The target is a DUF6894 domain-containing protein from Hyphomicrobiales.

Target sequence: MPRYFLHIRDRDGFTEDAEGAEFEGLAQAVAAAIVGARDILAEQIEEGRPLDGDRIEICDEGGALVETVRFADIVEIKPSFRRY

Starting antibody Fv, heavy chain (HC) and light chain (LC), each numbered sequentially: VH: EVQLVESGGGLVQPGGSLRLSCAASGFTSTRYYDHWVRQSPGKGLEWVARIDGSDGTTRYADSVKGRFTISADTSKNTAYLQMNSLRAEDTAIYYCSRELIKSPLGRVYWGQGTLVTVSS VL: DIQMTQSPILLSASVGDRVTITCRASQDIYRRLAWYQQRTNGSPRLLIYSADRLRSGVPSRFSGSRSGTDFTLTISSLQPEDIADYYCQQSRSDVYTFGAGTKVEIK

All structures and binding outcomes here are computational predictions, and none comes from an assay.

Relative to the starting design, HC S103N made the antibody an equivalent predicted binder. Serine and asparagine alike only grazed target T15 and I40 from this CDR-H3 position. Hydrogen bonds from HC R31 to target T15 and HC K102 to target Q44 disappeared without evident cost. The starting sequence remained the working design.

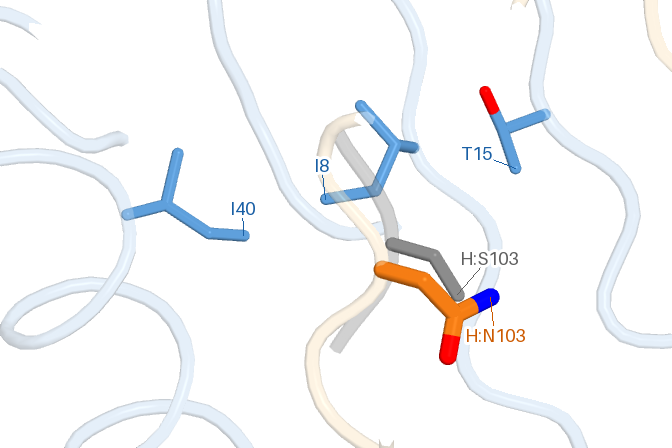
HC S103N near target I8, T15 and I40, with the old side chain gray, the new one orange and target residues blue. Only one of the repeated predictions is pictured each time, with dashes for its possible hydrogen bonds; the description keeps to bonds found in a majority of the models.

Carrying HC S29N and HC K102R, the next candidate was predicted to bind better than the working design, and replaced it. In CDR-H1, the asparagine kept the hydrogen bond to the target E16 backbone but no longer rested against T15. The arginine preserved lysine's salt bridges to target D10 and D54 and its hydrogen bond to Q44, while losing contact with I8, I40 and T15. These contacts do not explain the gain, and neither change can be credited alone.

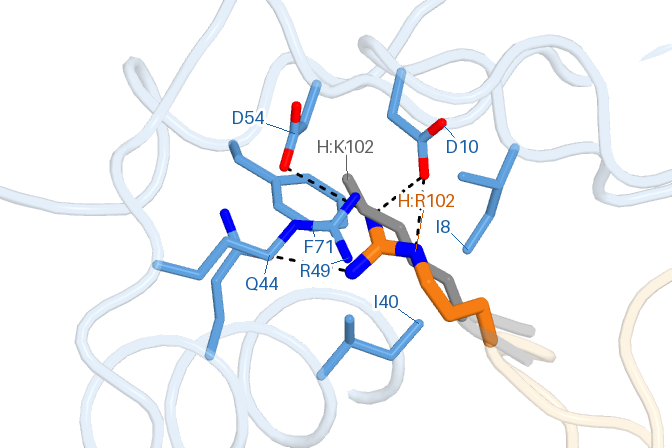
HC K102R among target I8, D10, I40, Q44, R49 and D54.

One would expect the HC L105M variant to bind about as tightly as the working design. Both side chains lay against target L6, suggesting that either hydrophobic residue can cover this spot. Leucine stayed.

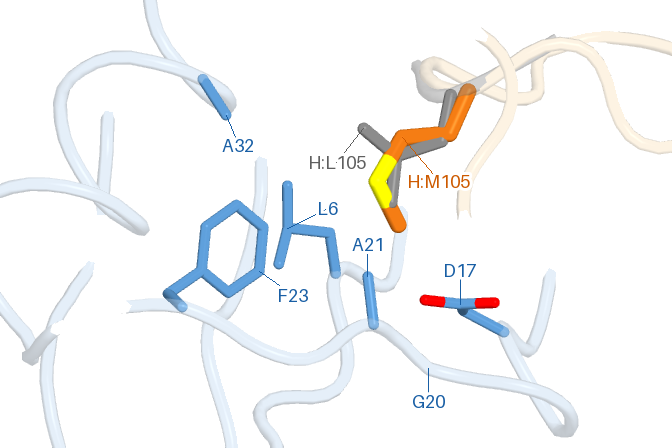
HC L105M near target L6, F23 and A32.

Next to the working design, the candidate with HC R102K, LC R55F and LC S56R was predicted to bind worse, and was dropped. The lysine still paired with target D10 and D54. In CDR-L2, however, phenylalanine gave up the salt bridge to target E19, and the new arginine traded serine's contact with target A21 for a position near the like charge of target R3. Lost attraction and added repulsion could account for the decline, though the changes were not separated.

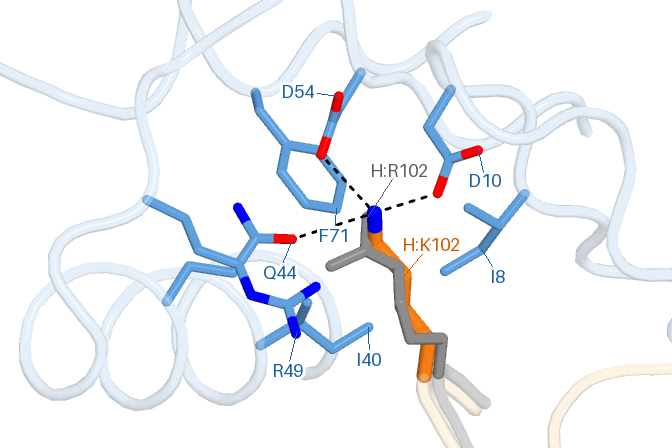
HC R102K among target I8, D10, I40, Q44, R49 and D54.

With LC R31K, the modelled interaction was stronger than that of the working design, and the change was kept. In CDR-L1, arginine had only brushed D39 on the target helix, whereas lysine formed a salt bridge with it. As the charge was unchanged, the benefit probably came from how the shorter side chain placed it.

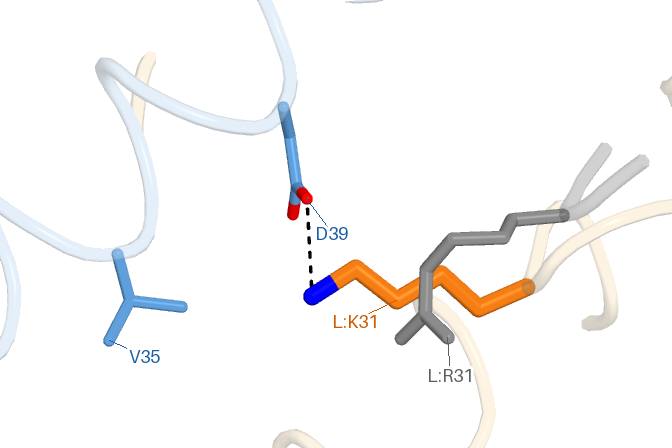
LC R31K beside target V35 and D39.

Relative to the working design, LC Y30R gave an equivalent predicted binder. Tyrosine had skimmed target D39 and A42, while arginine formed a salt bridge with E46, and neighboring LC R32 gained one with target E43. Since LC R92 already paired with target E46, another cation there may have added little. The change was not retained.

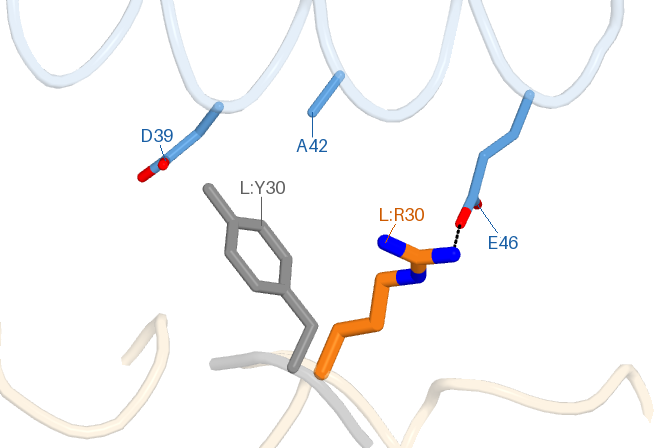
LC Y30R near target D39, A42 and E46.

Carrying HC I101T and LC K31S, the antibody was predicted to bind like the working design, which stayed in place. Threonine lost isoleucine's faint contact with target T15, and serine lost the salt bridge to target D39. Meanwhile HC R31 gained a salt bridge to target D12, and HC R102 settled against target I8 and T15. These gains may have offset the losses, so the D39 bridge was dispensable at least in this combination.

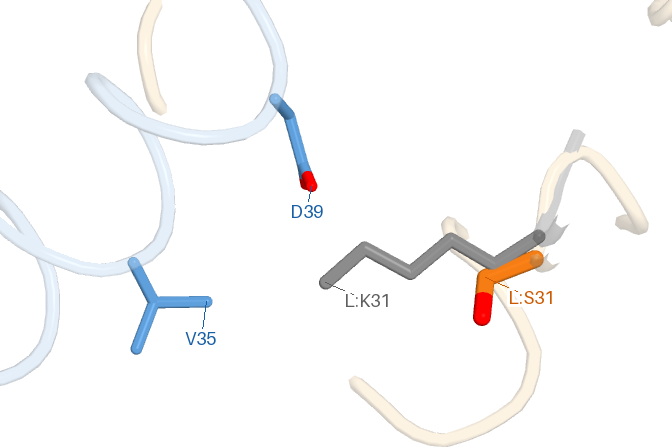
LC K31S beside target V35 and D39.

The variant with HC T28N, HC T30S and LC S56T would be expected to bind just as tightly as the working design. HC N28 leaned on target E16 where threonine had hydrogen-bonded to it, HC S30 came lightly against target T15 and E16, and LC T56 kept the contact with target A21. Together these small polar swaps seemed tolerated, but none was carried forward.

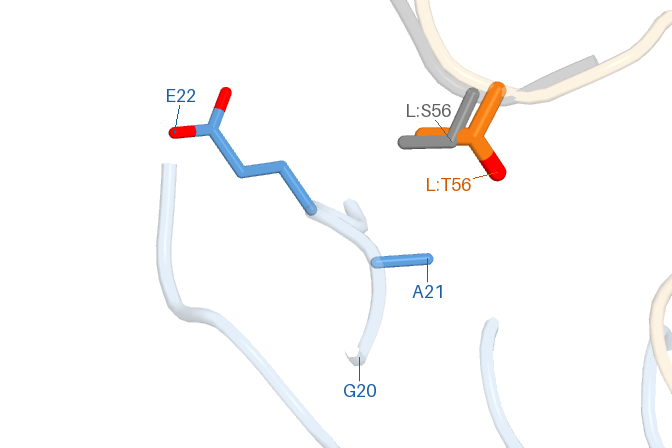
LC S56T near target G20, A21 and E22.

Next to the working design, the HC R107T variant bound far worse in the prediction and was discarded. This CDR-H3 arginine had formed salt bridges with target D17 and E19, lain along E19 and hydrogen-bonded to the G20 backbone. Threonine, short and neutral, hardly reached the acids, and the hydrogen bond from HC Y109 to target E19 went too. This acidic loop appears to need both the reach and the charge of arginine.

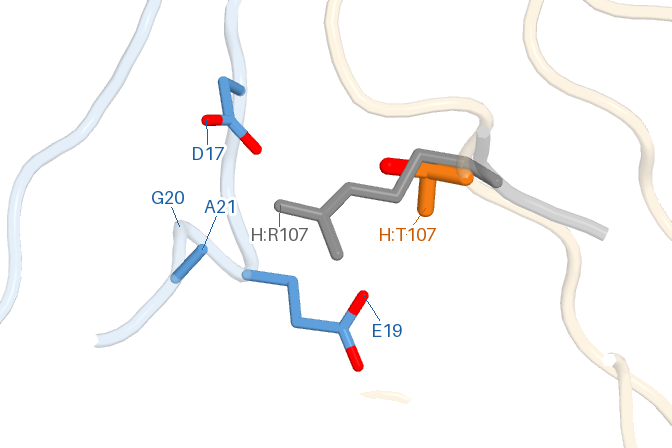
HC R107T facing target D17, E19, G20 and A21.

With LC K31Y, the computed interaction was weaker than that of the working design, so lysine stayed. Tyrosine lost the salt bridge to target D39 and made no lasting contact in its place. Serine had also lost that bridge, without a net penalty, so either the bulky ring suited the site less well or serine's accompanying change had masked the cost.

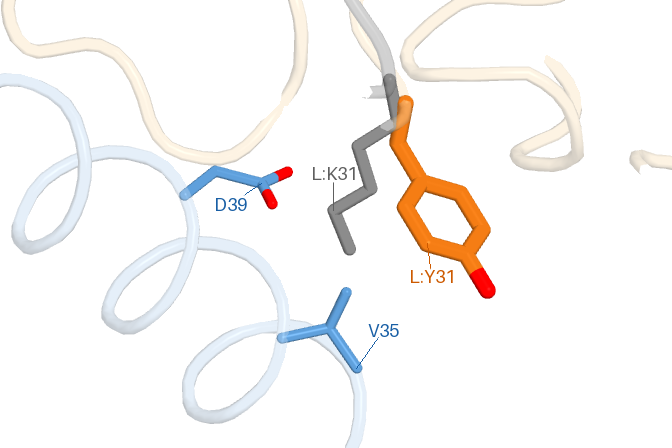
LC K31Y beside target V35 and D39.

Relative to the working design, HC P104M, HC R107H and LC R92Y together made a far poorer predicted binder, which was rejected. Proline had nestled among target L6, I8, G36, I40 and I56, HC R107 had held the acidic loop, and LC R92 had paired with target E46. The candidate could not be placed reliably on the target, leaving its new contacts unknown. Losing HC R107 is a plausible cause, given the threonine result, but the other changes may have contributed.

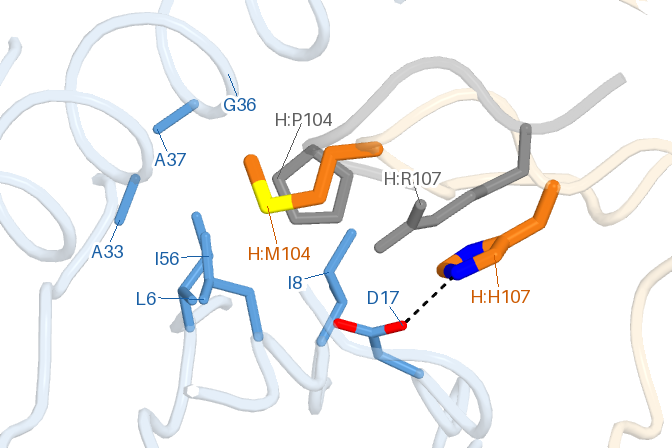
HC P104M and HC R107H with target L6, I8, D17, G36 and I56.

Carrying HC T30S, HC D52N and HC G53A, the antibody was predicted to bind better than the working design, and took its place. Serine just touched target F14, and the CDR-H2 positions made no stable target contact before or after. Nearby HC R31, however, now lay against target G13 and F14 and hydrogen-bonded to T15. The effect may have been indirect, through loop positioning or the removal of a negative charge near an acidic target, and cannot be assigned to one change.

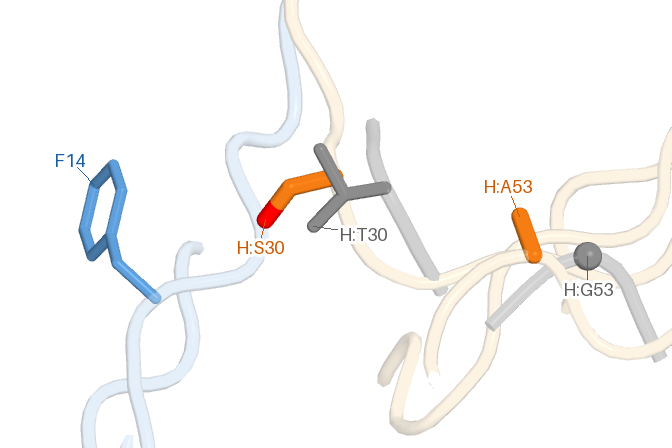
HC T30S and HC G53A with target F14.

One would expect the LC R92K variant to bind about as tightly as the working design. The CDR-L3 salt bridge to target E46 dwindled to a glancing contact, suggesting that this pairing contributed little. Arginine was retained.

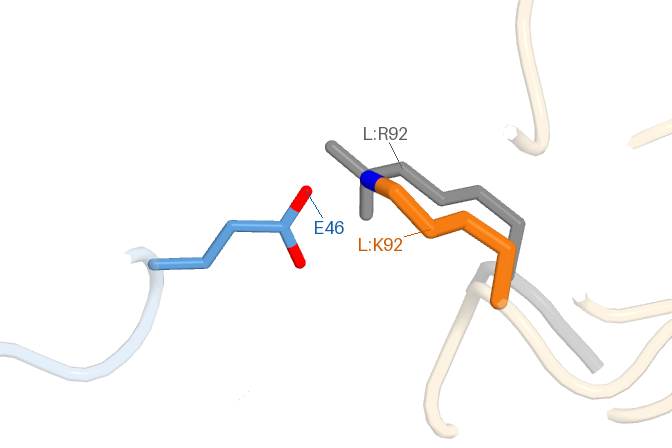
LC R92K beside target E46.

Next to the working design, the candidate with HC Y33S, HC R102N and LC K31R was predicted to bind far worse, and was set aside. HC position 33 had no sustained target contact either way. Asparagine kept only the contact with target I40, giving up the D10 and D54 salt bridges and the hydrogen bonds to T15 and Q44. LC R31 again failed to bridge to target D39. Both losses probably mattered, in unknown proportions.

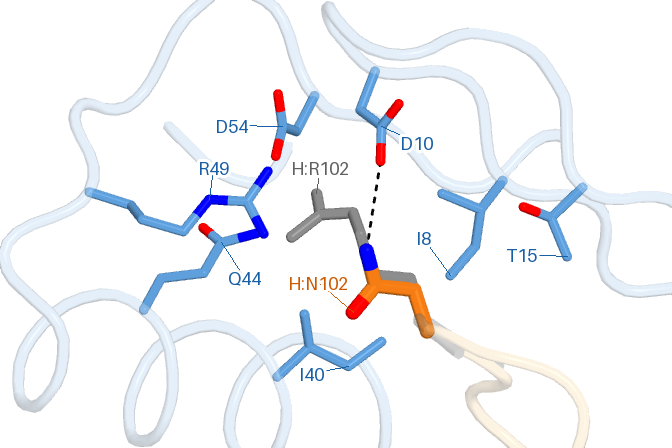
HC R102N among target I8, D10, T15, I40, Q44 and D54.

With HC R102Y, the modelled interaction was weaker than that of the working design, and arginine stayed. The ring lay against target I8, I40 and Q44 but could not replace the salt bridges to D10 and D54, and HC R31 lost its hold on target G13, F14 and T15. Packing alone seems insufficient here, and a cation appears worthwhile despite nearby target R49.

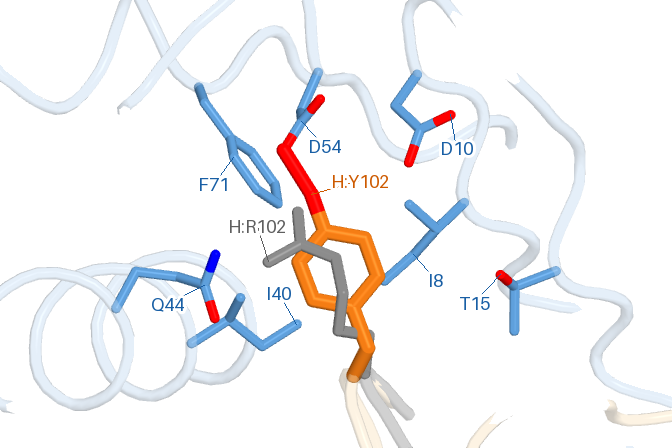
HC R102Y among target I8, D10, I40, Q44 and D54.

The best design combined HC S29N, T30S, D52N, G53A and K102R with LC R31K. It was predicted to bind far better than the starting antibody, with a confidently modelled interface.

Final sequence: VH: EVQLVESGGGLVQPGGSLRLSCAASGFTNSRYYDHWVRQSPGKGLEWVARINASDGTTRYADSVKGRFTISADTSKNTAYLQMNSLRAEDTAIYYCSRELIRSPLGRVYWGQGTLVTVSS VL: DIQMTQSPILLSASVGDRVTITCRASQDIYKRLAWYQQRTNGSPRLLIYSADRLRSGVPSRFSGSRSGTDFTLTISSLQPEDIADYYCQQSRSDVYTFGAGTKVEIK

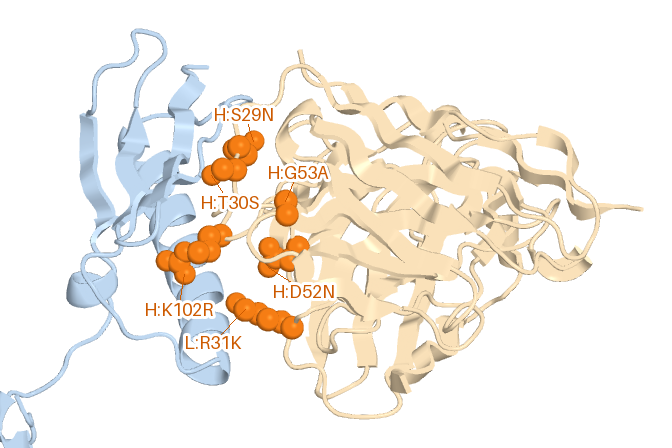
The final complex, with the target pale blue, the antibody pale orange and side chains that differ from the start as orange spheres.

The predictions favor long, positively charged side chains placed precisely against this target's acids: arginine at HC 107 for target D17 and E19, a cation at HC 102 for target D10 and D54, and lysine at LC 31 for target D39. Between them, HC P104 and a leucine or methionine at HC 105 cover the hydrophobic patch around target L6, while CDR-H1 follows target G13 to E16. The proline and LC R55, which pairs with target E19, are sensible to keep, although neither was changed alone. The predictions disfavor neutral replacements at HC 102 and 107, tyrosine at LC 31 and possibly a cation near target R3, and they suggest little return from more positive charge around target E46.